Side-chain replacements in a minibinder against isochorismatase

The starting design is a 63-residue minibinder of three helices, which lays its second helix across the target, isochorismatase. All structures here are computed, and every outcome reflects a prediction about the interface rather than a measured affinity.

Target sequence: MTVTTLDPKSALVVIDLQNGIASMATQPHAASDVVERSARLAEAFRARDLPVVLVRVSFSGPDAVPGRTEAARNAGPAAPRPEGWDDVVDVLAPLGDVFVTKHNWGAFHGTDLDVQLRRRGITQIVLTGIATSIGVESTARAAYEHGYHVTVVTDAAGDRSAEAHEHSVTHIFPRLGETGTTDEVLALLGSAA

Starting design: MTEEEKKFREEWRRVMLERVRRMKKAGMSKSDARWYLFVAAVRNSIDPELDKLLMELIEEVWS

Predicted starting complex, target first:
């Protein structure tokens, strides 16, 4: 049993469940399942008057310029991004209380996320989204360093590599906080009344 | 699809196939190639049809 508690002042933080990313193939959990499970959690958090934070990544202006990376050199010829690629998926958008646009991996980096959480008295974040080892993990690491209790909902997260996801879940997240399933978190919400 | 779009997709496919083949020859696993190229796709260009094509190329090279 990994997740033990939800704080009275916890927030759901949903990473990058946006049209351009949620349309991609993910492992081990399909993007459609990650979206569905995040929506169930969002509805439950809202029912308890707990905040739902919807995070999206967008690349505009100076923050869109990639660094000198090996991946960028191998990305292939650039194509225009489809219109609406960075919009949060329709099923989730109406469930959000706080909307954060990030331009990097971590949701805290260069954003007002910490301010939004602090003004609401939040002591714990509950993370879902895509990709487990990238935006989700980067956010979990930053949240830990900011002093939040961190819970990652591992069946509501997905990656492009099942192996990368498994590494985060078994080697990283237990050192930053706790892990649990969607149903385990929902059960804790139900008992916390 | 315009003639320019067809030519772009053909050139894109050619470039990416060569890169995916080099990744396999360098000893990268299929899983690592999927992960490695995802980061680049998100930052440079996200097009569902190109992402689908990329996944097909990876499956082809590791088949």
């Amino acid at each position: 049993m990994t997740v033990t508690t939800l704080d009275p002042k916890s927030a759901l933080v949903v990473i990058d469940l946006q049209n351009g990313i949620a349309s991609m193939a993910t492992q081990p959990h399909a993007a459609s399942d990650v979206v569905e499970r995040s929506a169930r959690l969002a509805e439950a958090f809202r029912a308890r008057d707990l905040p739902v934070v919807l995070v999206r990544v967008s690349f505009s202006g100076p923050d869109a310029v990639p660094g000198r990376t090996e991946a960028a050199r191998n990305a292939g010829p650039a194509a225009p991004r489809p219109e609406g690629w960075d919009d949060v998926v329709d099923v989730l958008a109406p469930l959000g209380d706080v909307f954060v646009t990030k331009h990097n991996w971590g949701a805290f980096h260069g954003t007002d996320l910490d301010v939004q959480l602090r003004r609401r008295g939040i002591t714990q974040i509950v993370l879902t989204g895509i990709a487990t080892s990238i935006g989700v993990e980067s956010t979990a690491r930053a949240a830990y360093e900011h002093g939040y209790h961190v819970t990652v909902v591992t069946d509501a997260a997905g990656d492009r590599s099942a192996e990368a996801h498994e590494h985060s879940v078994t080697h990283i997240f237990p050192r930053l906080g706790e892990t649990g399933t969607t149903d385990e978190v929902l059960a804790l919400l139900g008992s916390a009344a | 699809m315009t003639e320019e779009e067809k030519k772009f997709r053909e050139e894109w496919r050619r470039v990416m196939l060569e890169r995916v083949r080099r990744m396999k020859k360098a000893g990268m696993s299929k899983s690592d190639a999927r992960w490695y190229l995802f980061v680049a796709a998100v930052r440079n260009s996200i097009d569902p049809e190109l992402d689908k094509l990329l996944m097909e190329l990876i499956e082809e090279v590791w088949s």

Binder helix 1 rests against the target loop around Pro77. In helix 2, Phe38 sits among target Met24, Ala131, Ile134 and Arg160, while binder Val42 and Arg43 meet target Phe59. From helix 3, Asp51 forms a salt bridge with target Arg160. Each candidate is made from and compared with the template, the best design so far.

The first candidate is p.Met28Lys/p.Ser45Gln. Both are binder loop positions: Met28 has no steady partner, and Ser45 touches target Ala79. This binder is a stronger predicted hit than the template, and both replacements stay. Lys28 makes no steady contact, while Gln45 hydrogen-bonds to the backbone of target Phe59 and lies against Phe59, Arg81 and Trp85. Glutamine's reach plausibly helps, though the pair does not isolate it.

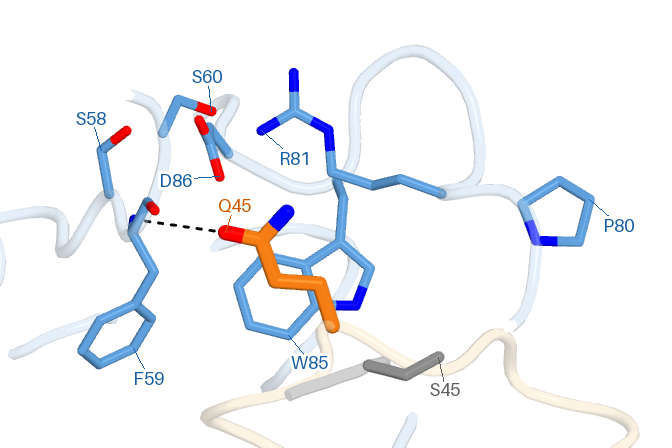
The p.Ser45Gln site, with the old side chain gray, the new one orange, and target residues including Phe59, Arg81 and Trp85 blue. Dashes in these pictures mark polar contacts in a single prediction; the discussion ignores those that don't recur across predictions.

In helix 1, p.Trp12Tyr changes a ring resting on target Pro77. Taken alone, this variant may well bind more tightly than the template, by prediction, and it is kept. Tyr12 still meets Pro77. Aromatic faces pair well with proline, and the smaller ring may fit more comfortably.

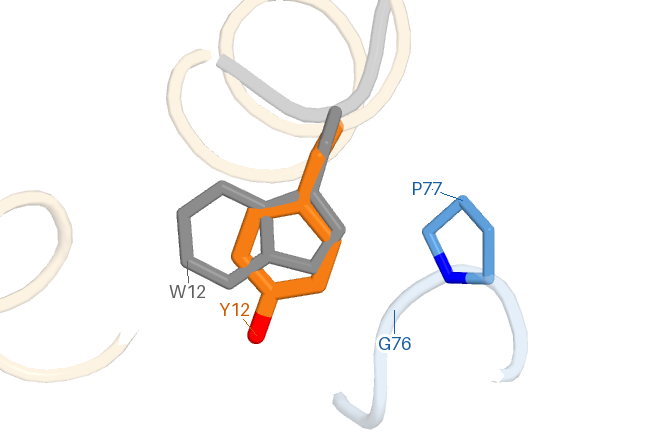
The p.Trp12Tyr site beside target Gly76 and Pro77.

Next is p.Phe8Ile/p.Tyr12Arg/p.Asp51Lys. The two binder rings cover target Pro77 to Ala79, and binder Asp51 meets target Met24 and Arg160. Bearing these replacements, the binder is predicted to bind far less strongly, and no reliable pose emerges. Lost ring packing or a positive charge near Arg160 could each be responsible.

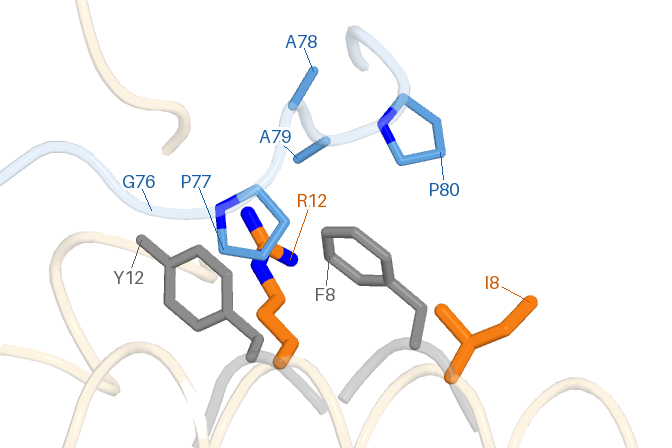
The p.Phe8Ile/p.Tyr12Arg sites, laid onto the earlier pose, beside target Gly76 to Pro80.

With p.Tyr12Ile, only the tyrosine on target Pro77 changes. The predicted outcome is a large loss of binding. The binder cannot be placed with confidence, suggesting that a branched aliphatic group is a poor substitute for a flat ring here.

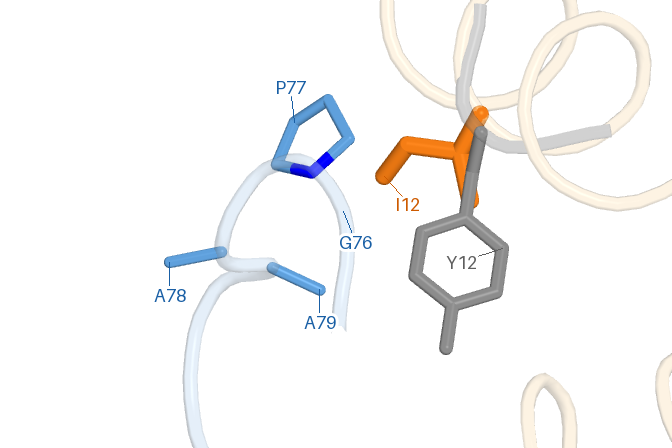
The p.Tyr12Ile site beside target Gly76 to Ala79.

The pair p.Met16Arg/p.Arg43Gln alters a helix 1 methionine on target Ala75 and Gly76 and a helix 2 arginine on target Phe59 and Pro66. This binder is a far weaker predicted hit than the template. Its pose is uncertain, and the loss of either side chain's packing might be the cause.

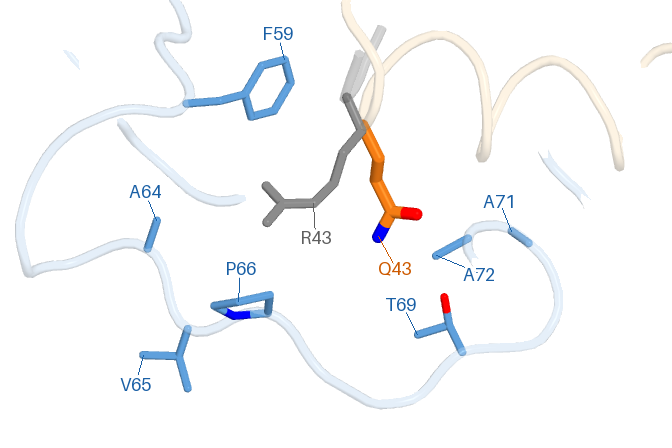
The p.Arg43Gln site near target Phe59, Val65 and Pro66.

In helix 2, p.Tyr36Arg replaces a residue that hydrogen-bonds to target Glu70 and touches Ala71. The prediction is that this variant may well bind as tightly as the template, which stays. Arg36 forms a salt bridge with Glu70, apparently trading one polar contact for another of similar worth.

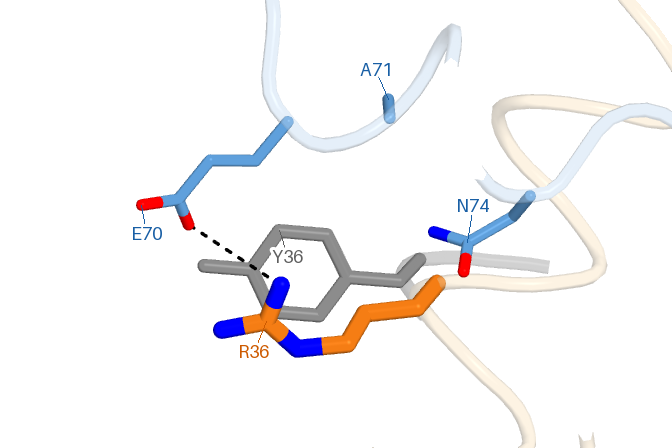
The p.Tyr36Arg site with target Glu70, Ala71 and Asn74.

Back in helix 1, p.Met23Gln changes a side chain lying against target Asn74. With this replacement, the binder is expected to bind far less strongly. Gln23 gains a hydrogen bond to Asn74, but binder contacts with target Ala75, Trp105 and Ala131 disappear. Methionine may support the binder's own nonpolar packing, though the contacts do not explain so large a drop.

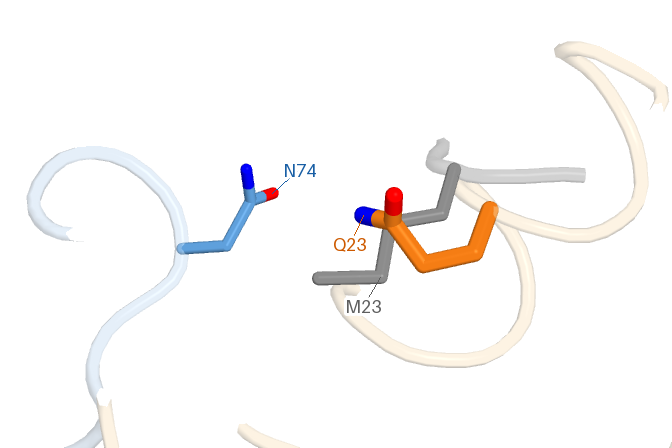
The p.Met23Gln site beside target Asn74.

The loop replacement p.Gln45Gly removes a side chain that meets target Phe59, Arg81 and Trp85 and hydrogen-bonds to Asp86. The computed outcome is a loss of binding. Gly45 only grazes target Ala79, Pro80 and Arg81, so this template seems to benefit from glutamine's contacts.

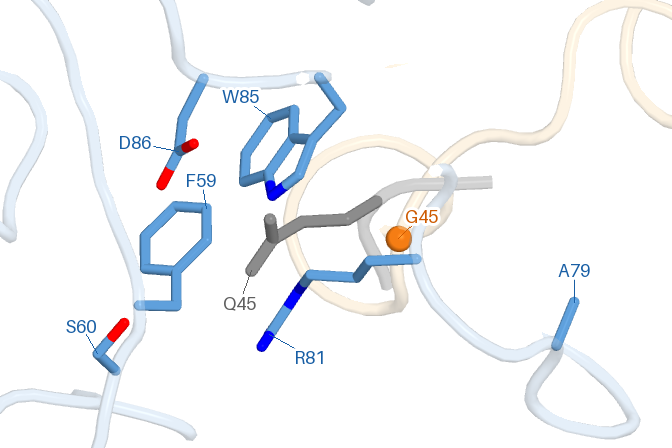
The p.Gln45Gly site with target Phe59, Arg81, Trp85 and Asp86.

At the end of helix 2, p.Asn44Gln lengthens a residue that scarcely reaches target Ala75. This binder is a stronger predicted hit and becomes the template. Gln44 lies against target Ala75 and Gly76 and hydrogen-bonds to the Gly76 backbone. The extra methylene probably brings the amide within range.

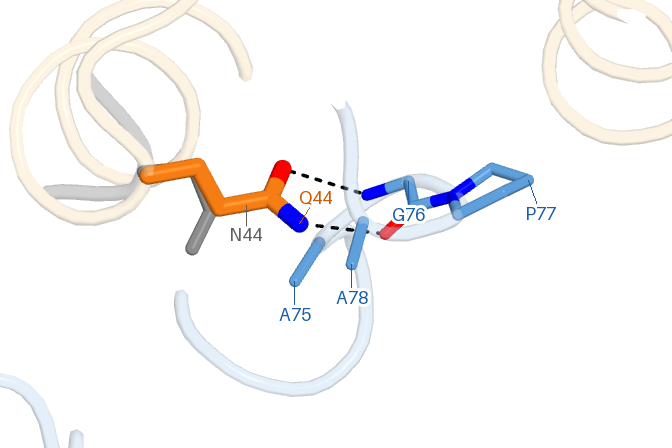
The p.Asn44Gln site beside target Ala75 to Ala78.

Earlier in that helix, p.Trp35Leu replaces a ring that touches target Trp105 and Ile134 and hydrogen-bonds to Ser133. As modelled, this variant may well bind more tightly than the template, and it is carried forward. Leu35 settles against target Ser161 and Ala164 instead. A smaller nonpolar group may let the helix seat better, even at the cost of a hydrogen bond.

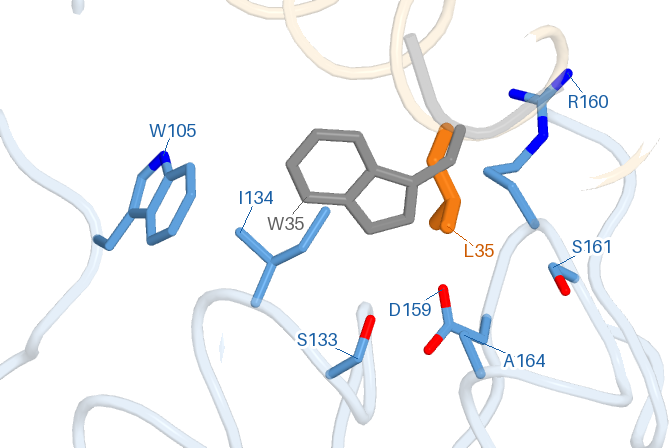
The p.Trp35Leu site among target Trp105, Ile134, Ser161 and Ala164.

The reversion p.Gln45Ser shortens the loop residue that engages target Phe59, Arg81, Trp85 and Asp86. Bearing it, the binder is predicted to bind far less strongly. Ser45 returns to target Ala79, and binder Val42 loses target Ile21 and Trp85. Serine may favor a different local arrangement, which would explain why it costs more than glycine did.

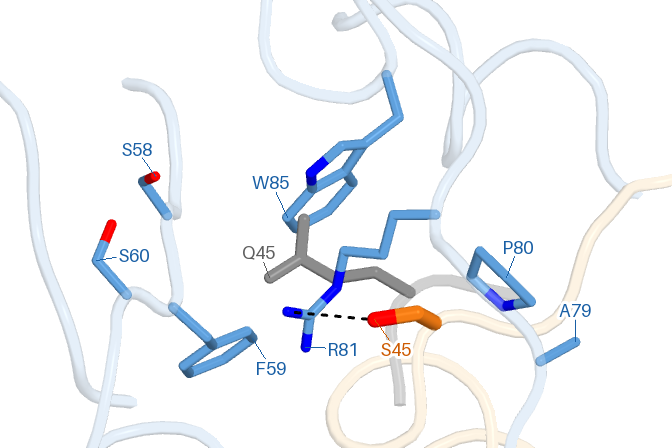
The p.Gln45Ser site with target Phe59, Ala79, Arg81 and Trp85.

Now consider p.Lys6Arg/p.Glu11Tyr/p.Tyr36Asp. Binder Lys6 and Glu11, in helix 1, have no steady target partners, while Tyr36 touches target Ala71. The predicted outcome is a gain in binding, and all three enter the template. Arg6 remains out of steady contact, Tyr11 adds a ring against target Pro77, and Asp36 keeps Ala71 while hydrogen-bonding to target Asn74. Either new contact could help, and the credit cannot be divided.

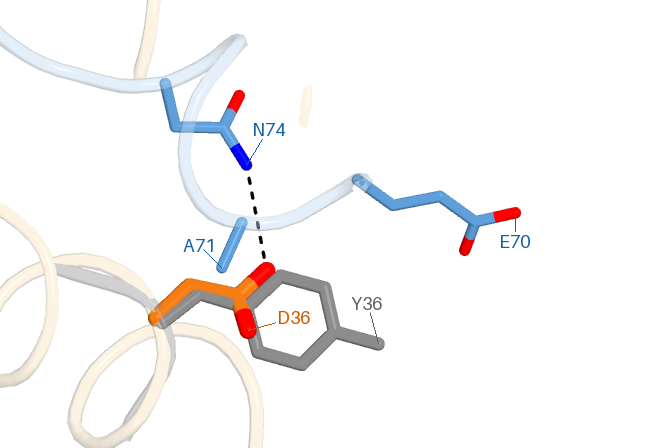
The p.Tyr36Asp site with target Glu70, Ala71 and Asn74.

In p.Gln45Tyr, the outgoing glutamine hydrogen-bonds to target Asp86 and the backbones of Phe59 and Ser60. This binder is a weaker predicted hit than the template. Tyr45 keeps the backbone bonds and adds one to the Ser60 side chain, but loses the Asp86 bond and the packing against Phe59. The rigid ring may fit this space less well.

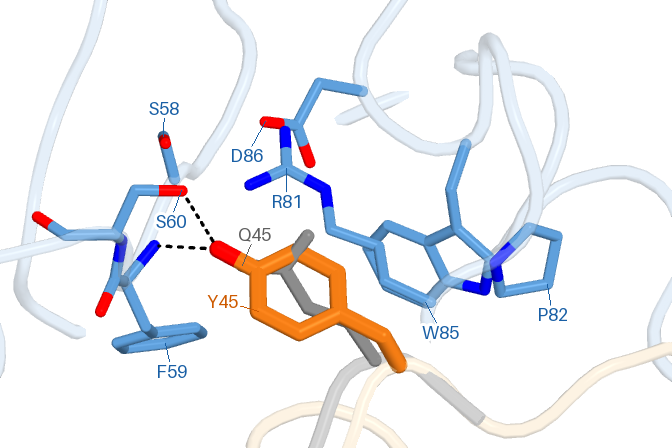
The p.Gln45Tyr site with target Phe59, Ser60, Trp85 and Asp86.

On the present template, p.Gln45Gly again removes the amide lying among target Phe59, Ser60, Arg81, Trp85 and Asp86. By prediction, this variant may well bind as tightly as the template, which keeps its glutamine. Gly45 merely brushes target Arg81, Pro82 and Trp85, so its contacts do not explain the tolerance. The replacements adopted since the earlier glycine candidate may make the binder less reliant on this loop.

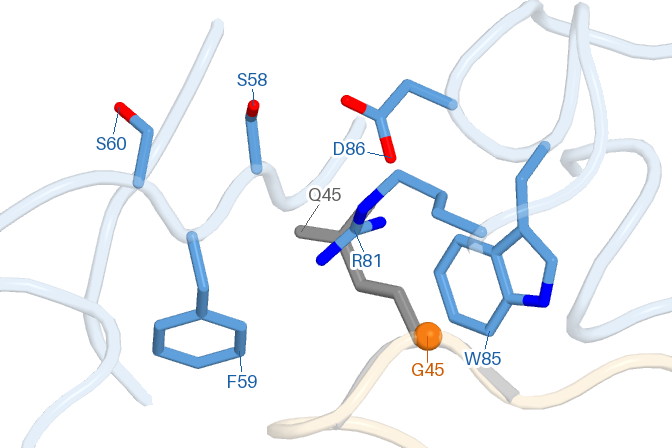
The p.Gln45Gly site with target Phe59, Ser60, Arg81 and Trp85.

The reversion p.Leu35Trp replaces the helix 2 leucine on target Ser161 and Ala164. With tryptophan restored, the binder is expected to bind less strongly. Trp35 regains target Trp105, Ile134 and the Ser133 hydrogen bond, while binder Tyr12 loses target Gly76. Both directions of this swap suggest that the smaller side chain fits better.

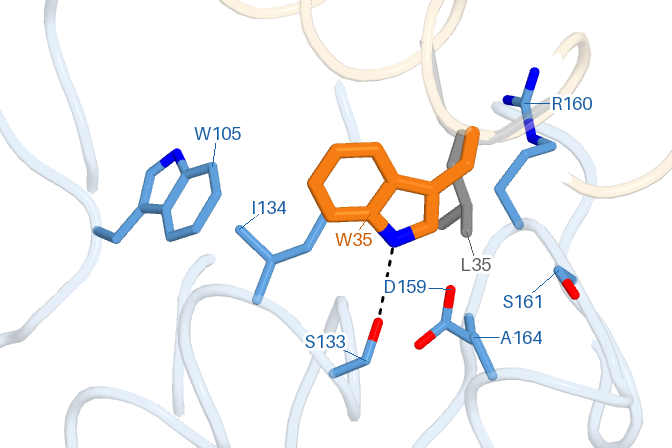
The p.Leu35Trp site among target Trp105, Ser133, Ile134 and Ser161.

Also in helix 2, p.Ala40Ile enlarges a residue touching target Ala75. The computed outcome is no real change in binding, and alanine stays. Ile40 spreads over target Ala71, Asn74 and Ala75, so there appears to be room for bulk but little reward for it.

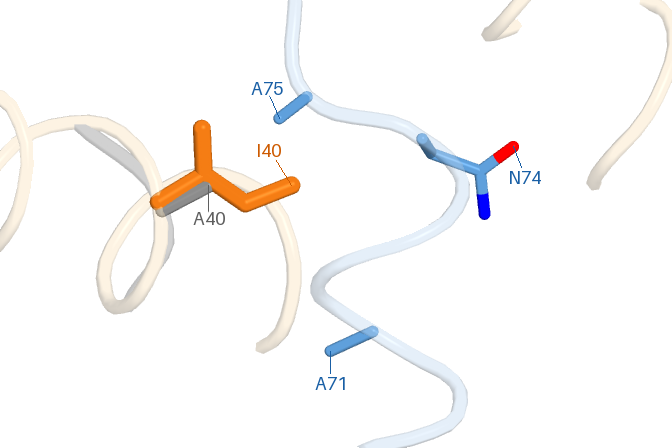
The p.Ala40Ile site beside target Ala71, Asn74 and Ala75.

The candidate p.Tyr12Gln/p.Phe38Glu/p.Arg43Trp changes the tyrosine on target Gly76 and Pro77, the phenylalanine among target Met24, Ala131, Ile134 and Arg160, and the arginine on target Phe59, Val65 and Pro66. This binder is a far weaker predicted hit than the template, and its pose shifts. Gln12 hydrogen-bonds to the Pro77 backbone, Glu38 forms a salt bridge with Arg160, and Trp43 moves to target Val57 and Ile134. Putting a charge in place of a ring at a largely nonpolar site is a plausible cost, but no replacement is isolated.

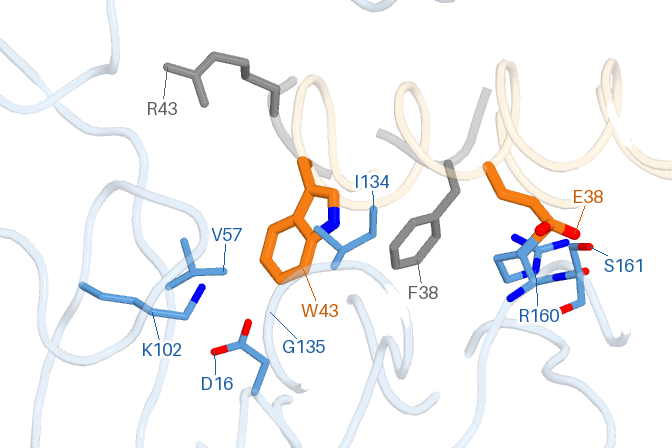
The p.Phe38Glu/p.Arg43Trp sites with target Val57, Ile134 and Arg160.

The best design overall carries p.Lys6Arg/p.Glu11Tyr/p.Trp12Tyr/p.Met28Lys/p.Trp35Leu/p.Tyr36Asp/p.Asn44Gln/p.Ser45Gln. It is predicted to bind far better than the starting design, with a confidently modelled interface.

Final design: MTEEERKFREYYRRVMLERVRRMKKAGKSKSDARLDLFVAAVRQQIDPELDKLLMELIEEVWS

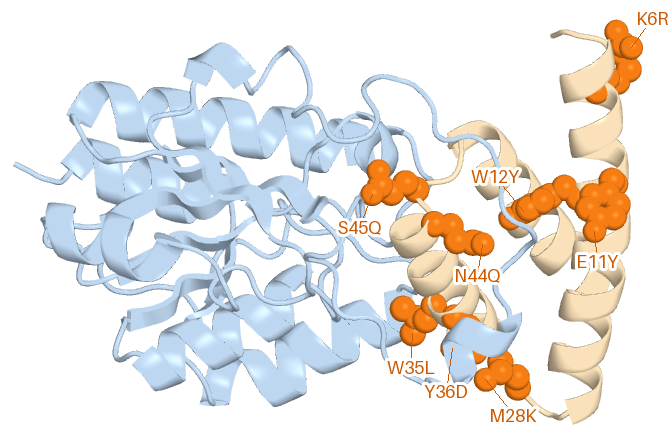
The final complex, with the target pale blue, the binder pale orange, and side chains that differ from the start as orange spheres.

The predictions favor a binder that covers the target's Pro77 loop with aromatic rings, particularly tyrosine at binder position 12, accompanied by Phe8 and Tyr11. They prefer methionine to glutamine at 23, leucine to tryptophan at 35, and glutamine to asparagine at 44. At 45 they favor glutamine, whose flexible amide reaches the target backbone and Asp86, although glycine matches it in the final template. Binder positions 36 and 40 appear more permissive.

The favored design also keeps binder Met16 on target Gly76, binder Phe38 and Val42 on the nonpolar surface around target Met24, binder Arg43 on target Phe59 and Pro66, and binder Asp51 paired with target Arg160, though none of these is tested alone. The predictions argue against removing the ring at binder position 12, placing serine or tyrosine at 45, or assuming that a new hydrogen bond or salt bridge will repay lost packing.